The target is the protein component of ribonuclease P from a member of the Chloroflexota, possibly only one domain of it. Ribonuclease P is the RNA-containing enzyme that trims the leader from precursor transfer RNAs. The binder is an antibody Fv, whose heavy and light chains are labelled HC and LC. Residues are numbered sequentially along each chain shown.

Target: MKKELRIRKPLDFSHVYTNGRSWVNGLLVLKALHVDNSHESRFGFTVARRTGNTVVRNTVKRRLRESVRHTLVKDGWDMIFVARQKAAVVSYQELRDAVQSILSKANLLTIDRQEKT

Starting Fv, the first parent sequence: VH: EVQLQESGPSLVKPSQTLSLTCSVTGDSVTDGGWSWIRKFPGNKLEYMGYIGFDGSTNYHPSLKSRISITRDTSKNQYYLQLNSVTTEDTATYYCASALGNVWGAGTTVTVSS VL: DIVLTQSPATLSVTPGDSVSLSCRASQSVDIDLHWYQQKSHESPRLLIKYLDERESGIPSRFSGSGSGTDFTLSINSVETEDFGMYFCQQSYSNPWTFGGGTKLEIK

Co-folded model of the target and the binder:
Amino acid sequence: MKKELRIRKPLDFSHVYTNGRSWVNGLLVLKALHVDNSHESRFGFTVARRTGNTVVRNTVKRRLRESVRHTLVKDGWDMIFVARQKAAVVSYQELRDAVQSILSKANLLTIDRQEKT
Amino acid sequence: EVQLQESGPSLVKPSQTLSLTCSVTGDSVTDGGWSWIRKFPGNKLEYMGYIGFDGSTNYHPSLKSRISITRDTSKNQYYLQLNSVTTEDTATYYCASALGNVWGAGTTVTVSS
Amino acid sequence: DIVLTQSPATLSVTPGDSVSLSCRASQSVDIDLHWYQQKSHESPRLLIKYLDERESGIPSRFSGSGSGTDFTLSINSVETEDFGMYFCQQSYSNPWTFGGGTKLEIK
């Protein structure tokens, strides 16, 4: 698994929110914008403020980032994952499954069967 | 595979404290949220509350003054305490994951003198 | 408290029939509406989570639909193992609440 690239500039976040598409499941909102097929995908992670205190939100954010790092995704996209309130009451495996599910819903999983060993 | 098992008394006298244990296997009690749910005679279900992976709790408002959900990470268990019980607390008590994807078998508790 | 009203209270059908069970919320619960089955002498079993997400291992004849306040569990071609109680549950607002249930029974 290669190290994920992060969306860093506020304007780049704004572009995704303004021009991207949205998908929702029970634990996550995914906002994604196609940028350029020749570029690696970049990732943003946020946690809804209602999810909990700072310690809880940081834990959820770390689990979400780790879940995405273990997932093979298409290149060429800026993707922002927003953890919903219920993400604070689930196991790591449940959160990881939700990442897989929302990426599948968005058709952003790669069909490549390679995985980091 | 995650499995949950309730244990505790089947009979409690009014005004006493109901204490139940849920043993968790196949996952750590600190890696998810865990709940207590009860089913009254007549098939009415009530979500009593849960404990989150950080140990914080969320309780049904009508129970808040007499309920406590706690956990013991070394035993991989979590617990229900319900104080000052009445016959209206007679129910089948379930432990379950907070979002209900895994349930214990349930234990029937009767509150009677 | 958000009240979930399930109808009908009892639904008598023949195996092979297709049925719909209704759950109405007293206020919006967004997509935080879930469906459980409970057969005699068993624990509740999660069927559908978050409006329309089928839980792993649940047959495809079960599906969920609806929006906001009006929700439906559909069972295409009821099988004999499907008879029992069905509950909806919301996880939008504390206290999280269950509906009163629909009993699915053989006609």
């Amino acid at each position: 698994m290669k190290k994920e690239l992060r969306i860093r500039k506020p304007l780049d976040f704004s572009h995704v929110y303004t021009n991207g598409r949205s998908w929702v499941n029970g634990l996550l909102v995914l906002k994604a914008l196609h940028v350029d097929n020749s570029h690696e995908s970049r990732f943003g992670f946020t946690v809804a403020r209602r999810t909990g205190n700072t310690v809880v939100r940081n834990t959820v954010k770390r689990r979400l980032r780790e879940s995405v790092r273990h997932t093979l995704v298409k290149d060429g996209w800026d993707m922002i994952f927003v953890a919903r309130q219920k993400a604070a009451v689930v196991s790591y495996q449940e959160l990881r499954d939700a990442v897989q599910s929302i990426l599948s819903k968005a058709n952003l999983l790669t069909i490549d069967r390679q995985e980091k060993t | 595979e995650v499995q949950l098992q309730e244990s505790g008394p089947s009979l409690v006298k009014p005004s006493q404290t109901l204490s139940l244990t849920c043993s968790v296997t196949g996952d750590s009690v600190t890696d998810g949220g865990w709940s207590w749910i009860r089913k009254f005679p007549g098939n009415k279900l009530e979500y009593m509350g849960y404990i989150g992976f950080d140990g914080s709790t969320n309780y049904h408002p009508s129970l808040k003054s007499r309920i406590s959900i706690t956990r013991d990470t070394s035993k991989n268990q979590y617990y229900l305490q319900l104080n000052s019980v009445t016959t209206e607390d007679t129910a089948t008590y379930y432990c379950a994951s907070a979002l209900g994807n895994v349930w214990g078998a349930g234990t029937t508790v009767t509150v009677s003198s | 408290d958000i009240v979930l009203t399930q109808s009908p209270a009892t639904l008598s059908v023949t195996p092979g029939d297709s049925v719909s069970l209704s759950c109405r919320a007293s206020q919006s619960v967004d997509i935080d509406l879930h469906w459980y089955q409970q057969k005699s002498h068993e624990s509740p079993r999660l069927l559908i989570k978050y409006l329309d997400e089928r839980e792993s291992g649940i047959p495809s004849r079960f599906s969920g639909s609806g929006s906001g306040t009006d929700f439906t569990l559909s069972i295409n071609s009821v099988e004999t193992e499907d008879f029992g109680m069905y509950f909806c549950q919301q996880s939008y607002s504390n206290p999280w609440t269950f509906g009163g249930g629909t009993k699915l029974e053989i006609k």

The structures and the outcomes below are all computed, not measured, so every statement about binding is a prediction.

The site centres on a helical stretch from target Gln85 to Val89, continues through Val90, Ser91, Tyr92 and Glu94, and is flanked by a second helix bearing Val56, Thr59, Val60 and Arg63. Target Val24, Asn25, Gly26 and Leu27 border it on another side. It therefore mixes small hydrophobic side chains with basic ones, notably Arg63, Arg84 and Lys86. In the starting model the heavy chain lies mostly over the valines, while the light chain gathers around Lys86 and Arg84.

**HC D54R**

HC Asp54, in CDR-H2, rests against target Val56. The first candidate replaces this short acidic side chain with a long basic one. The binder bearing D54R is predicted to engage the target far less tightly than the parent sequence does, and the parent is retained. The variant's pose is too uncertain for its new contacts to be read. One plausible inference is that the longer, oppositely charged side chain is poorly accommodated here.

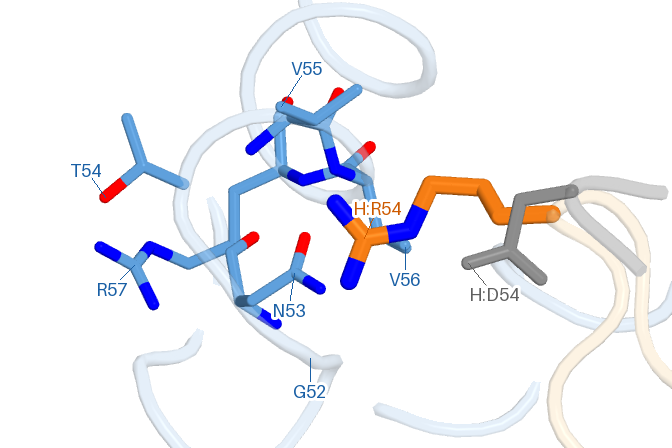
HC D54R near target Asn53 and Val56, with the old side chain in gray, the new one in orange and target residues in blue; the variant is laid onto the earlier design's pose. Only one of the repeated predictions is pictured each time, with dashes for its possible hydrogen bonds; the discussion ignores those that don't recur across predictions.

**HC D54I + LC D30N**

This candidate makes HC Asp54 hydrophobic and, in CDR-L1, turns LC Asp30 into its neutral counterpart. In the parent, HC Asp54 lies against target Val56 and LC Asp30 forms a salt bridge with target Arg84. After D54I + D30N, the binder is expected to show a large loss in affinity relative to the parent sequence, which stays in place. No reliable placement emerges for either new residue. Asn30 lacks the charge needed for the salt bridge, which may contribute, but the pair does not reveal how much each substitution costs.

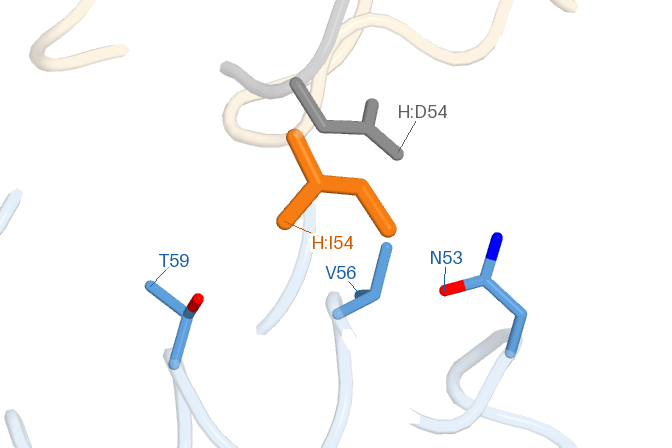
HC D54I beside target Asn53, Val56 and Thr59, with the variant laid onto the earlier design's pose.

**LC W96Q**

LC Trp96, in CDR-L3, spreads its aromatic side chain against target Lys86. The substitution installs a smaller, polar, non-aromatic residue. W96Q is predicted to compromise affinity for the target severely, so the parent sequence is unchanged. The variant's interface cannot be modelled with confidence. The likely loss is the broad aromatic surface that Trp offers to the lysine side chain.

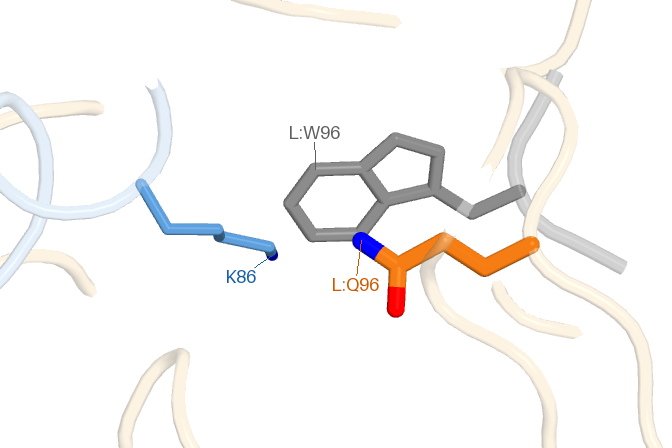
LC W96Q at target Lys86.

**HC G32K**

HC Gly32, in CDR-H1, has no side chain to offer and only grazes target Val89, Val90 and Ser91. Lysine adds both length and positive charge. The binder bearing G32K is predicted to engage the target more tightly than the parent sequence does, and it becomes the new parent. Lys32 now lies against target Val90 and Ser91 and forms a salt bridge with target Glu94. That added charge pairing is the probable source of the gain, even though HC Asp31 gives up its salt bridge with target Arg63.

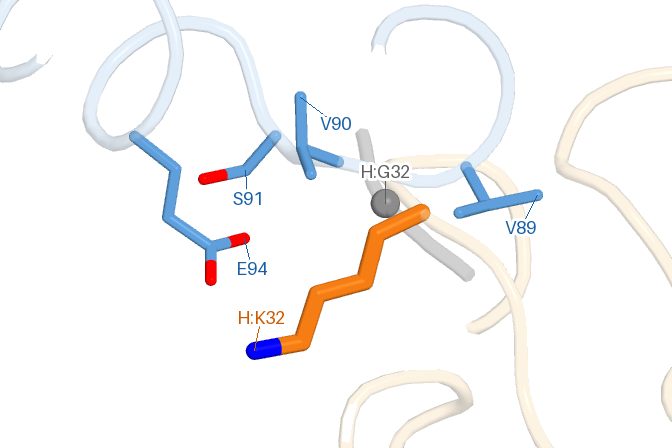
HC G32K among target Val89, Val90, Ser91 and Glu94.

**HC G33Y + LC I31T**

HC Gly33 shares a backbone-to-backbone hydrogen bond with target Val89, and LC Ile31 packs against target Asn25 and Arg84. The candidate places a large aromatic residue at the first position and a smaller, more polar one at the second. After G33Y + I31T, the binder is expected to show a large loss in affinity relative to the parent sequence, which is kept. The model does not settle on a dependable interface. Tyrosine's bulk may disturb the close backbone approach at Gly33, but the paired change cannot assign the blame.

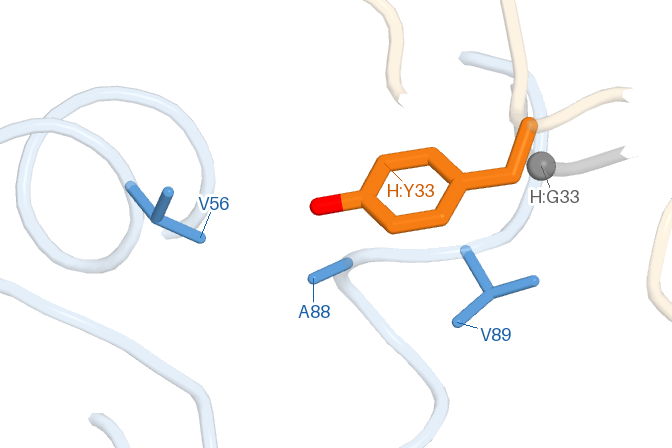
HC G33Y near target Val56, Ala88 and Val89.

**HC K32I**

Here the newly acquired HC Lys32, which touches target Val90 and Ser91 and pairs with target Glu94, gives way to an uncharged hydrophobic residue. K32I is predicted to compromise affinity for the target, and lysine remains in the parent sequence. Ile32 still packs on Val90 and Ser91, but the salt bridge with Glu94 is gone, as is the one between LC Asp30 and target Arg84. The comparison suggests that Lys32 contributes through its charge as well as its bulk.

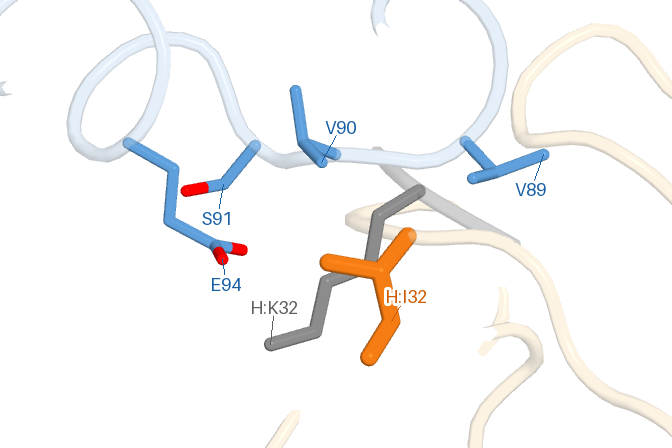
HC K32I beside target Val89, Val90, Ser91 and Glu94.

**HC A98L**

HC Ala98, in CDR-H3, makes a small hydrophobic contact with target Val89. Leucine keeps the hydrophobic character but enlarges the side chain. The binder bearing A98L is predicted to engage the target far less tightly than the parent sequence does, so Ala98 stays. Leu98 still touches Val89, yet HC Lys32 loses its contacts with target Val90 and Glu94, and HC Gly33 loses its backbone hydrogen bond. The extra size probably forces neighbouring loops to shift.

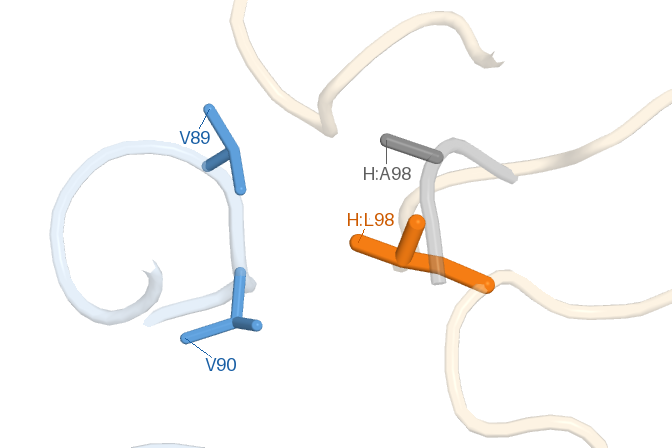
HC A98L at target Val89 and Val90.

**HC D31S**

In the current parent, HC Asp31 no longer pairs with target Arg63 and lies only at the fringe of Arg63, Val90 and Ser91. Serine is smaller and neutral. After D31S, the binder is expected to show parity in affinity with the parent sequence, which is left as it is. Ser31 occupies the same peripheral place. With no firm contact to lose, removing the charge appears to matter little.

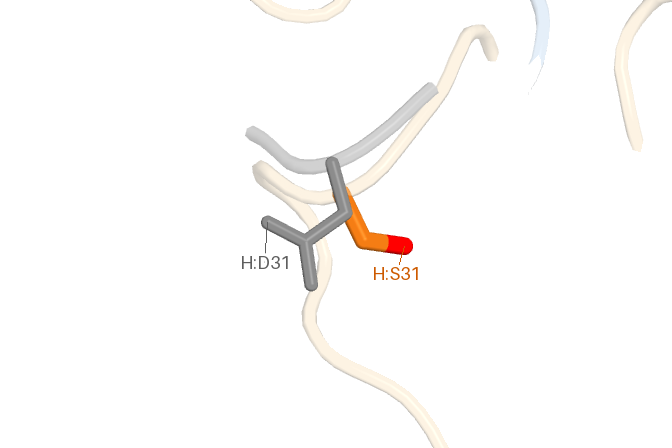
HC D31S, with no target residue close enough to be drawn.

**HC D54F**

The candidate returns to HC Asp54, still in contact with target Val56, and substitutes a large aromatic residue. D54F is predicted to compromise affinity for the target severely, and the parent sequence keeps its aspartate. Once more the modelled interface is too uncertain to interpret. Phenylalanine, like the arginine and isoleucine tried before it, lacks aspartate's compact acidic character, although contact with a valine does not explain why that character should be preferred.

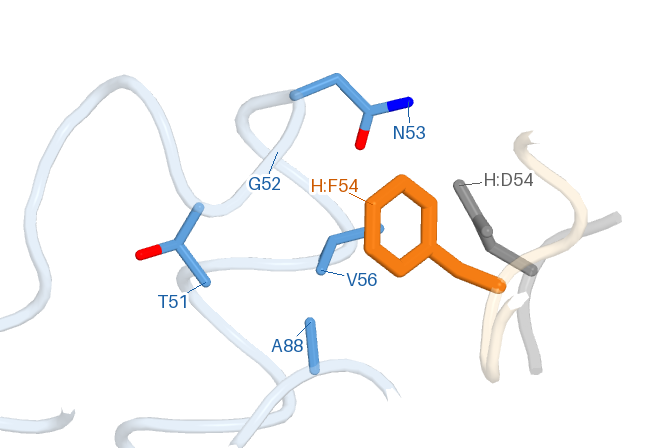
HC D54F near target Asn53, Val56 and Ala88, with the variant laid onto the earlier design's pose.

**HC G33Y + LC E53H**

Tyrosine is placed again at HC Gly33, the partner of target Val89 in a backbone hydrogen bond. This time it accompanies a change at LC Glu53, in CDR-L2, whose side chain hydrogen-bonds to the backbone of target Gly26. The binder bearing G33Y + E53H is predicted to engage the target far less tightly than the parent sequence does, and neither substitution is adopted. No trustworthy new contacts can be described. Two different pairings with Tyr33 now fare badly, which makes its bulk suspect without isolating it.

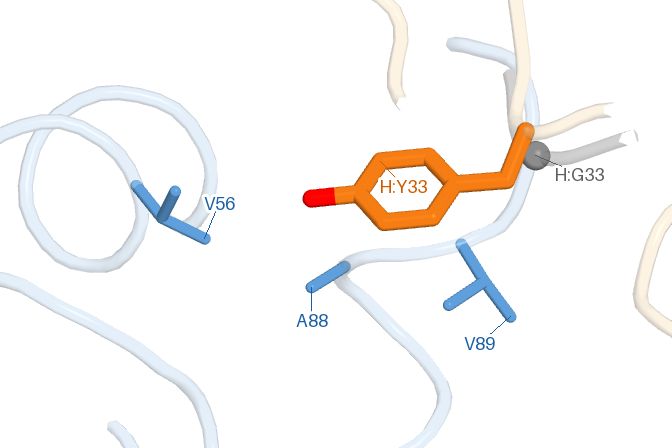
HC G33Y near target Val56, Ala88 and Val89, in the candidate that also carries LC E53H.

**HC D31L + LC Y50I**

HC Asp31 remains peripheral, whereas LC Tyr50, in CDR-L2, packs on target Gly26 and Lys86. Both become aliphatic. After D31L + Y50I, the binder is expected to show a large loss in affinity relative to the parent sequence, which continues unchanged. The variant yields no clear binding pose. Isoleucine cannot reproduce tyrosine's aromatic, polar surface beside Lys86, a possible cause, but leucine at position 31 may also do harm.

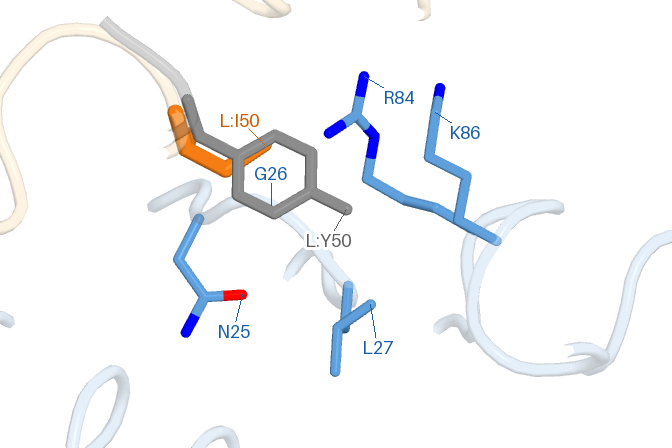
LC Y50I near target Gly26, Arg84 and Lys86, with the variant laid onto the earlier design's pose.

**HC D31W + HC L99V**

This candidate puts a large aromatic residue at peripheral HC Asp31 and shortens HC Leu99, which packs on target Lys86 and Val89. D31W + L99V is predicted to compromise affinity for the target severely, so the parent sequence persists. Trp31 gains only marginal contact, while Val99 keeps Val89 but no longer reaches Lys86. The Lys32–Glu94 salt bridge and the hydrogen bond from the LC Ser91 backbone to Lys86 also disappear. Valine's shorter reach may contribute, though the two effects remain entangled.

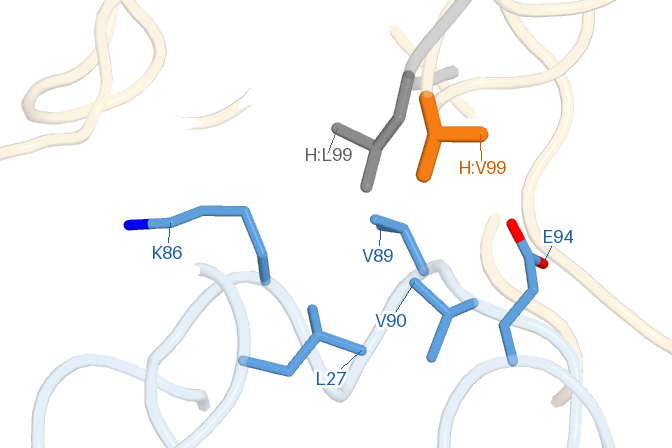
HC L99V among target Lys86, Val89 and Val90.

**HC N101Y + LC W96F**

HC Asn101, in CDR-H3, merely brushes target Glu94, while LC Trp96 covers target Lys86. The candidate enlarges the first and trims the second to a smaller aromatic. The binder bearing N101Y + W96F is predicted to engage the target far less tightly than the parent sequence does, and both original residues are retained. Tyr101 does pack on Glu94, but Phe96 scarcely meets Lys86. The reduced aromatic surface is a reasonable suspect, though Tyr101 is not cleared.

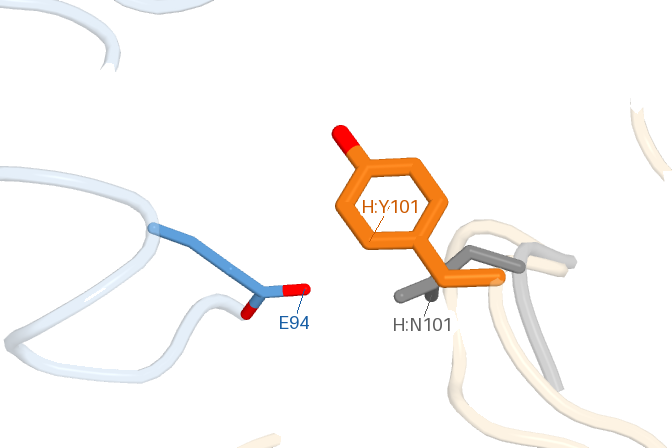
HC N101Y at target Glu94.

**HC F53D**

HC Phe53, in CDR-H2, packs on target Thr59 and Ala88. Aspartate exchanges its aromatic surface for a small negative charge. After F53D, the binder is expected to show a large loss in affinity relative to the parent sequence, where Phe53 stays. Asp53 gains a salt bridge with target Arg63, but the packing on Thr59 and Ala88 vanishes, together with HC Asp54's contact with Val56. The new charge pair evidently does not repay the lost hydrophobic contact in the model.

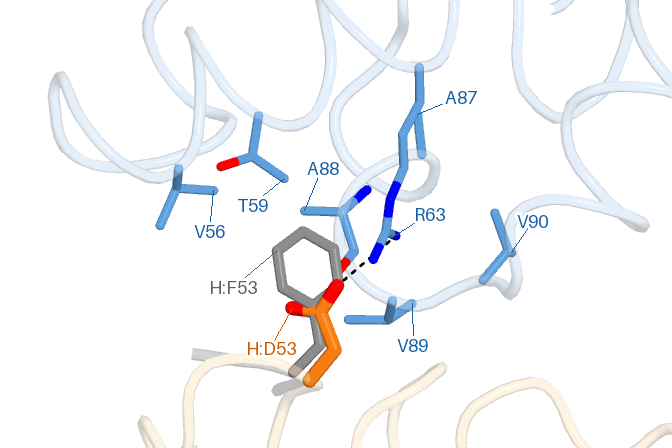
HC F53D near target Thr59, Arg63 and Ala88.

**HC N101S**

HC Asn101 is now changed alone, from its slight contact with target Glu94 to a smaller polar residue. N101S is predicted to spare affinity for the target, leaving it about level with the parent sequence, which is not replaced. Ser101 has no steady contact with the target, and HC Phe53 gains packing on target Arg63. The original contact was probably too slight for its loss to register.

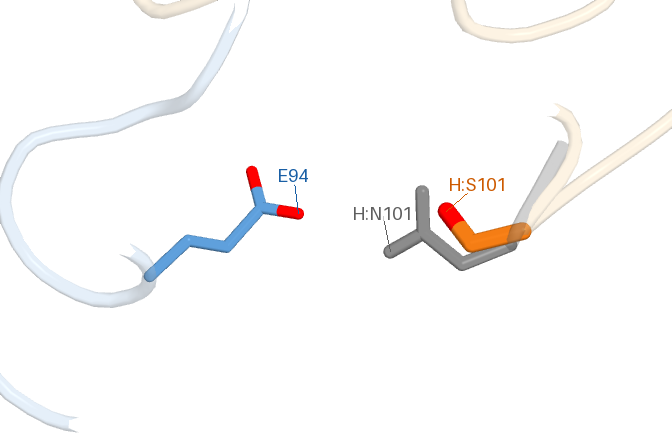
HC N101S near target Glu94.

**LC Y50D + LC S91D**

Two acidic residues are introduced around target Lys86. LC Tyr50 packs on Lys86 and Gly26, while LC Ser91, in CDR-L3, hydrogen-bonds to Lys86 through its backbone and through a further contact. The binder bearing Y50D + S91D is predicted to engage the target more tightly than the parent sequence does, and the pair is carried forward. Asp50 and Asp91 each form a salt bridge with Lys86, while LC Glu53 loses its hydrogen bond to Gly26. Complementary charge likely accounts for the gain, but its division between the two substitutions is unknown.

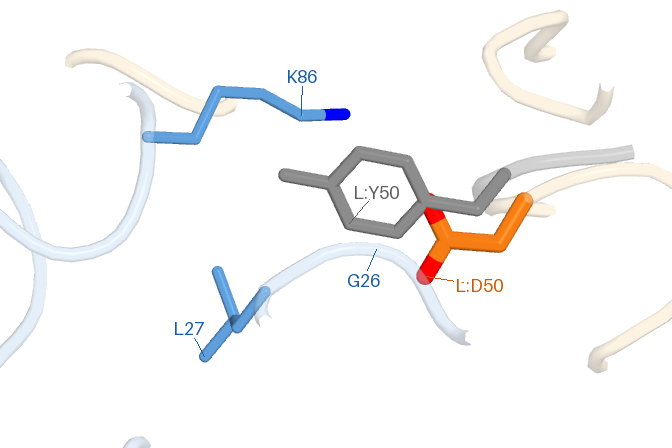
LC Y50D near target Gly26 and Lys86.

**LC D32S + LC D91Y**

The next candidate removes two acids from the same area. LC Asp32, in CDR-L1, forms salt bridges with target Arg84 and Lys86, and the recently introduced Asp91 pairs with Lys86. After D32S + D91Y, the binder is expected to show a large loss in affinity relative to the parent sequence, which keeps both aspartates. Ser32 retains a hydrogen bond to Arg84 and Tyr91 packs on Lys86, but neither supplies a negative charge. Losing those charge pairs is the likeliest problem, although the separate costs cannot be told apart.

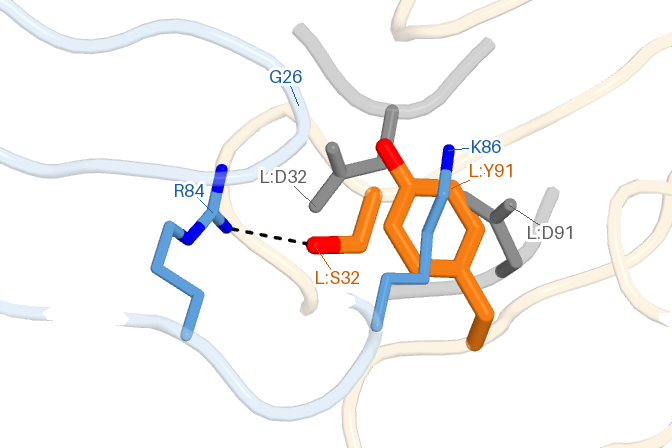
LC D32S and D91Y around target Arg84 and Lys86.

**LC N94K**

LC Asn94, in CDR-L3, sits at the margin, barely reaching target Gln85. Lysine is longer and positively charged. N94K is predicted to boost affinity for the target, and the substitution joins the parent sequence. Yet Lys94 has the same faint contact with Gln85 as Asn94 did. The modelled contacts therefore do not explain the improvement.

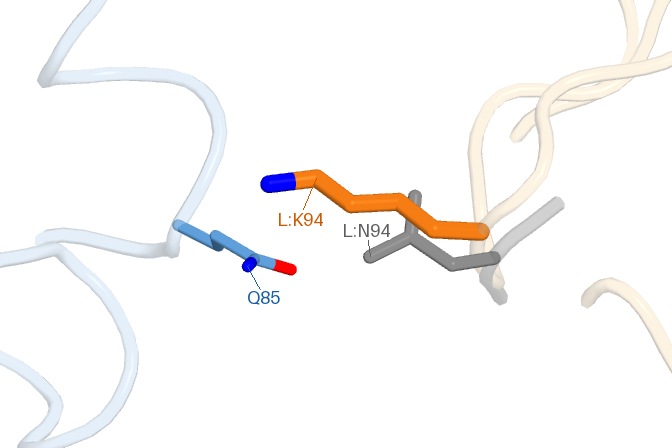
LC N94K near target Gln85.

**The resulting binder and its lessons**

The overall best candidate combines HC G32K with LC Y50D, S91D and N94K, and is predicted to bind far more tightly than the starting Fv.

Final Fv: VH: EVQLQESGPSLVKPSQTLSLTCSVTGDSVTDKGWSWIRKFPGNKLEYMGYIGFDGSTNYHPSLKSRISITRDTSKNQYYLQLNSVTTEDTATYYCASALGNVWGAGTTVTVSS VL: DIVLTQSPATLSVTPGDSVSLSCRASQSVDIDLHWYQQKSHESPRLLIKDLDERESGIPSRFSGSGSGTDFTLSINSVETEDFGMYFCQQDYSKPWTFGGGTKLEIK

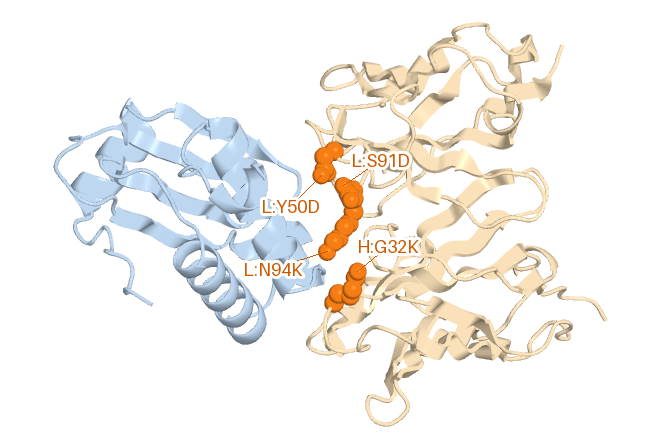
The whole final complex, with the target in pale blue, the binder in pale orange and the side chains that differ from the start as orange spheres.

The predictions favor a binder that divides its work between the two chains. Over the valine-rich surface, the heavy chain needs close, well-fitted contact. Phe53 supplies aromatic packing on target Thr59 and Ala88 that an acid does not replace. Ala98 should stay small beside Val89. Gly33 is best left alone, since Tyr33 fails in two combinations, though never tested by itself. Asp54 is also best kept: arginine and phenylalanine fail there singly, and isoleucine fails alongside another change, for reasons the contacts leave open. At position 32, lysine suits target Glu94 better than either glycine or isoleucine.

Around target Lys86 and Arg84, the light chain benefits from negative charge. Asp30, Asp32, Asp50 and Asp91 all form salt bridges there in the final model, although the value of each remains uncertain because their substitutions were tested in pairs. Trp96 should remain a broad aromatic: glutamine fails alone, and phenylalanine fails in company.

The edges are more forgiving of small polar residues, as serine at HC positions 31 and 101 shows, but larger residues there appear only in failed pairs and remain unresolved. LC Lys94 is favored without a visible reason. The main things to avoid are bulk where the backbone lies close, loss of aromatic packing, and removal of acids facing the target's basic side chains.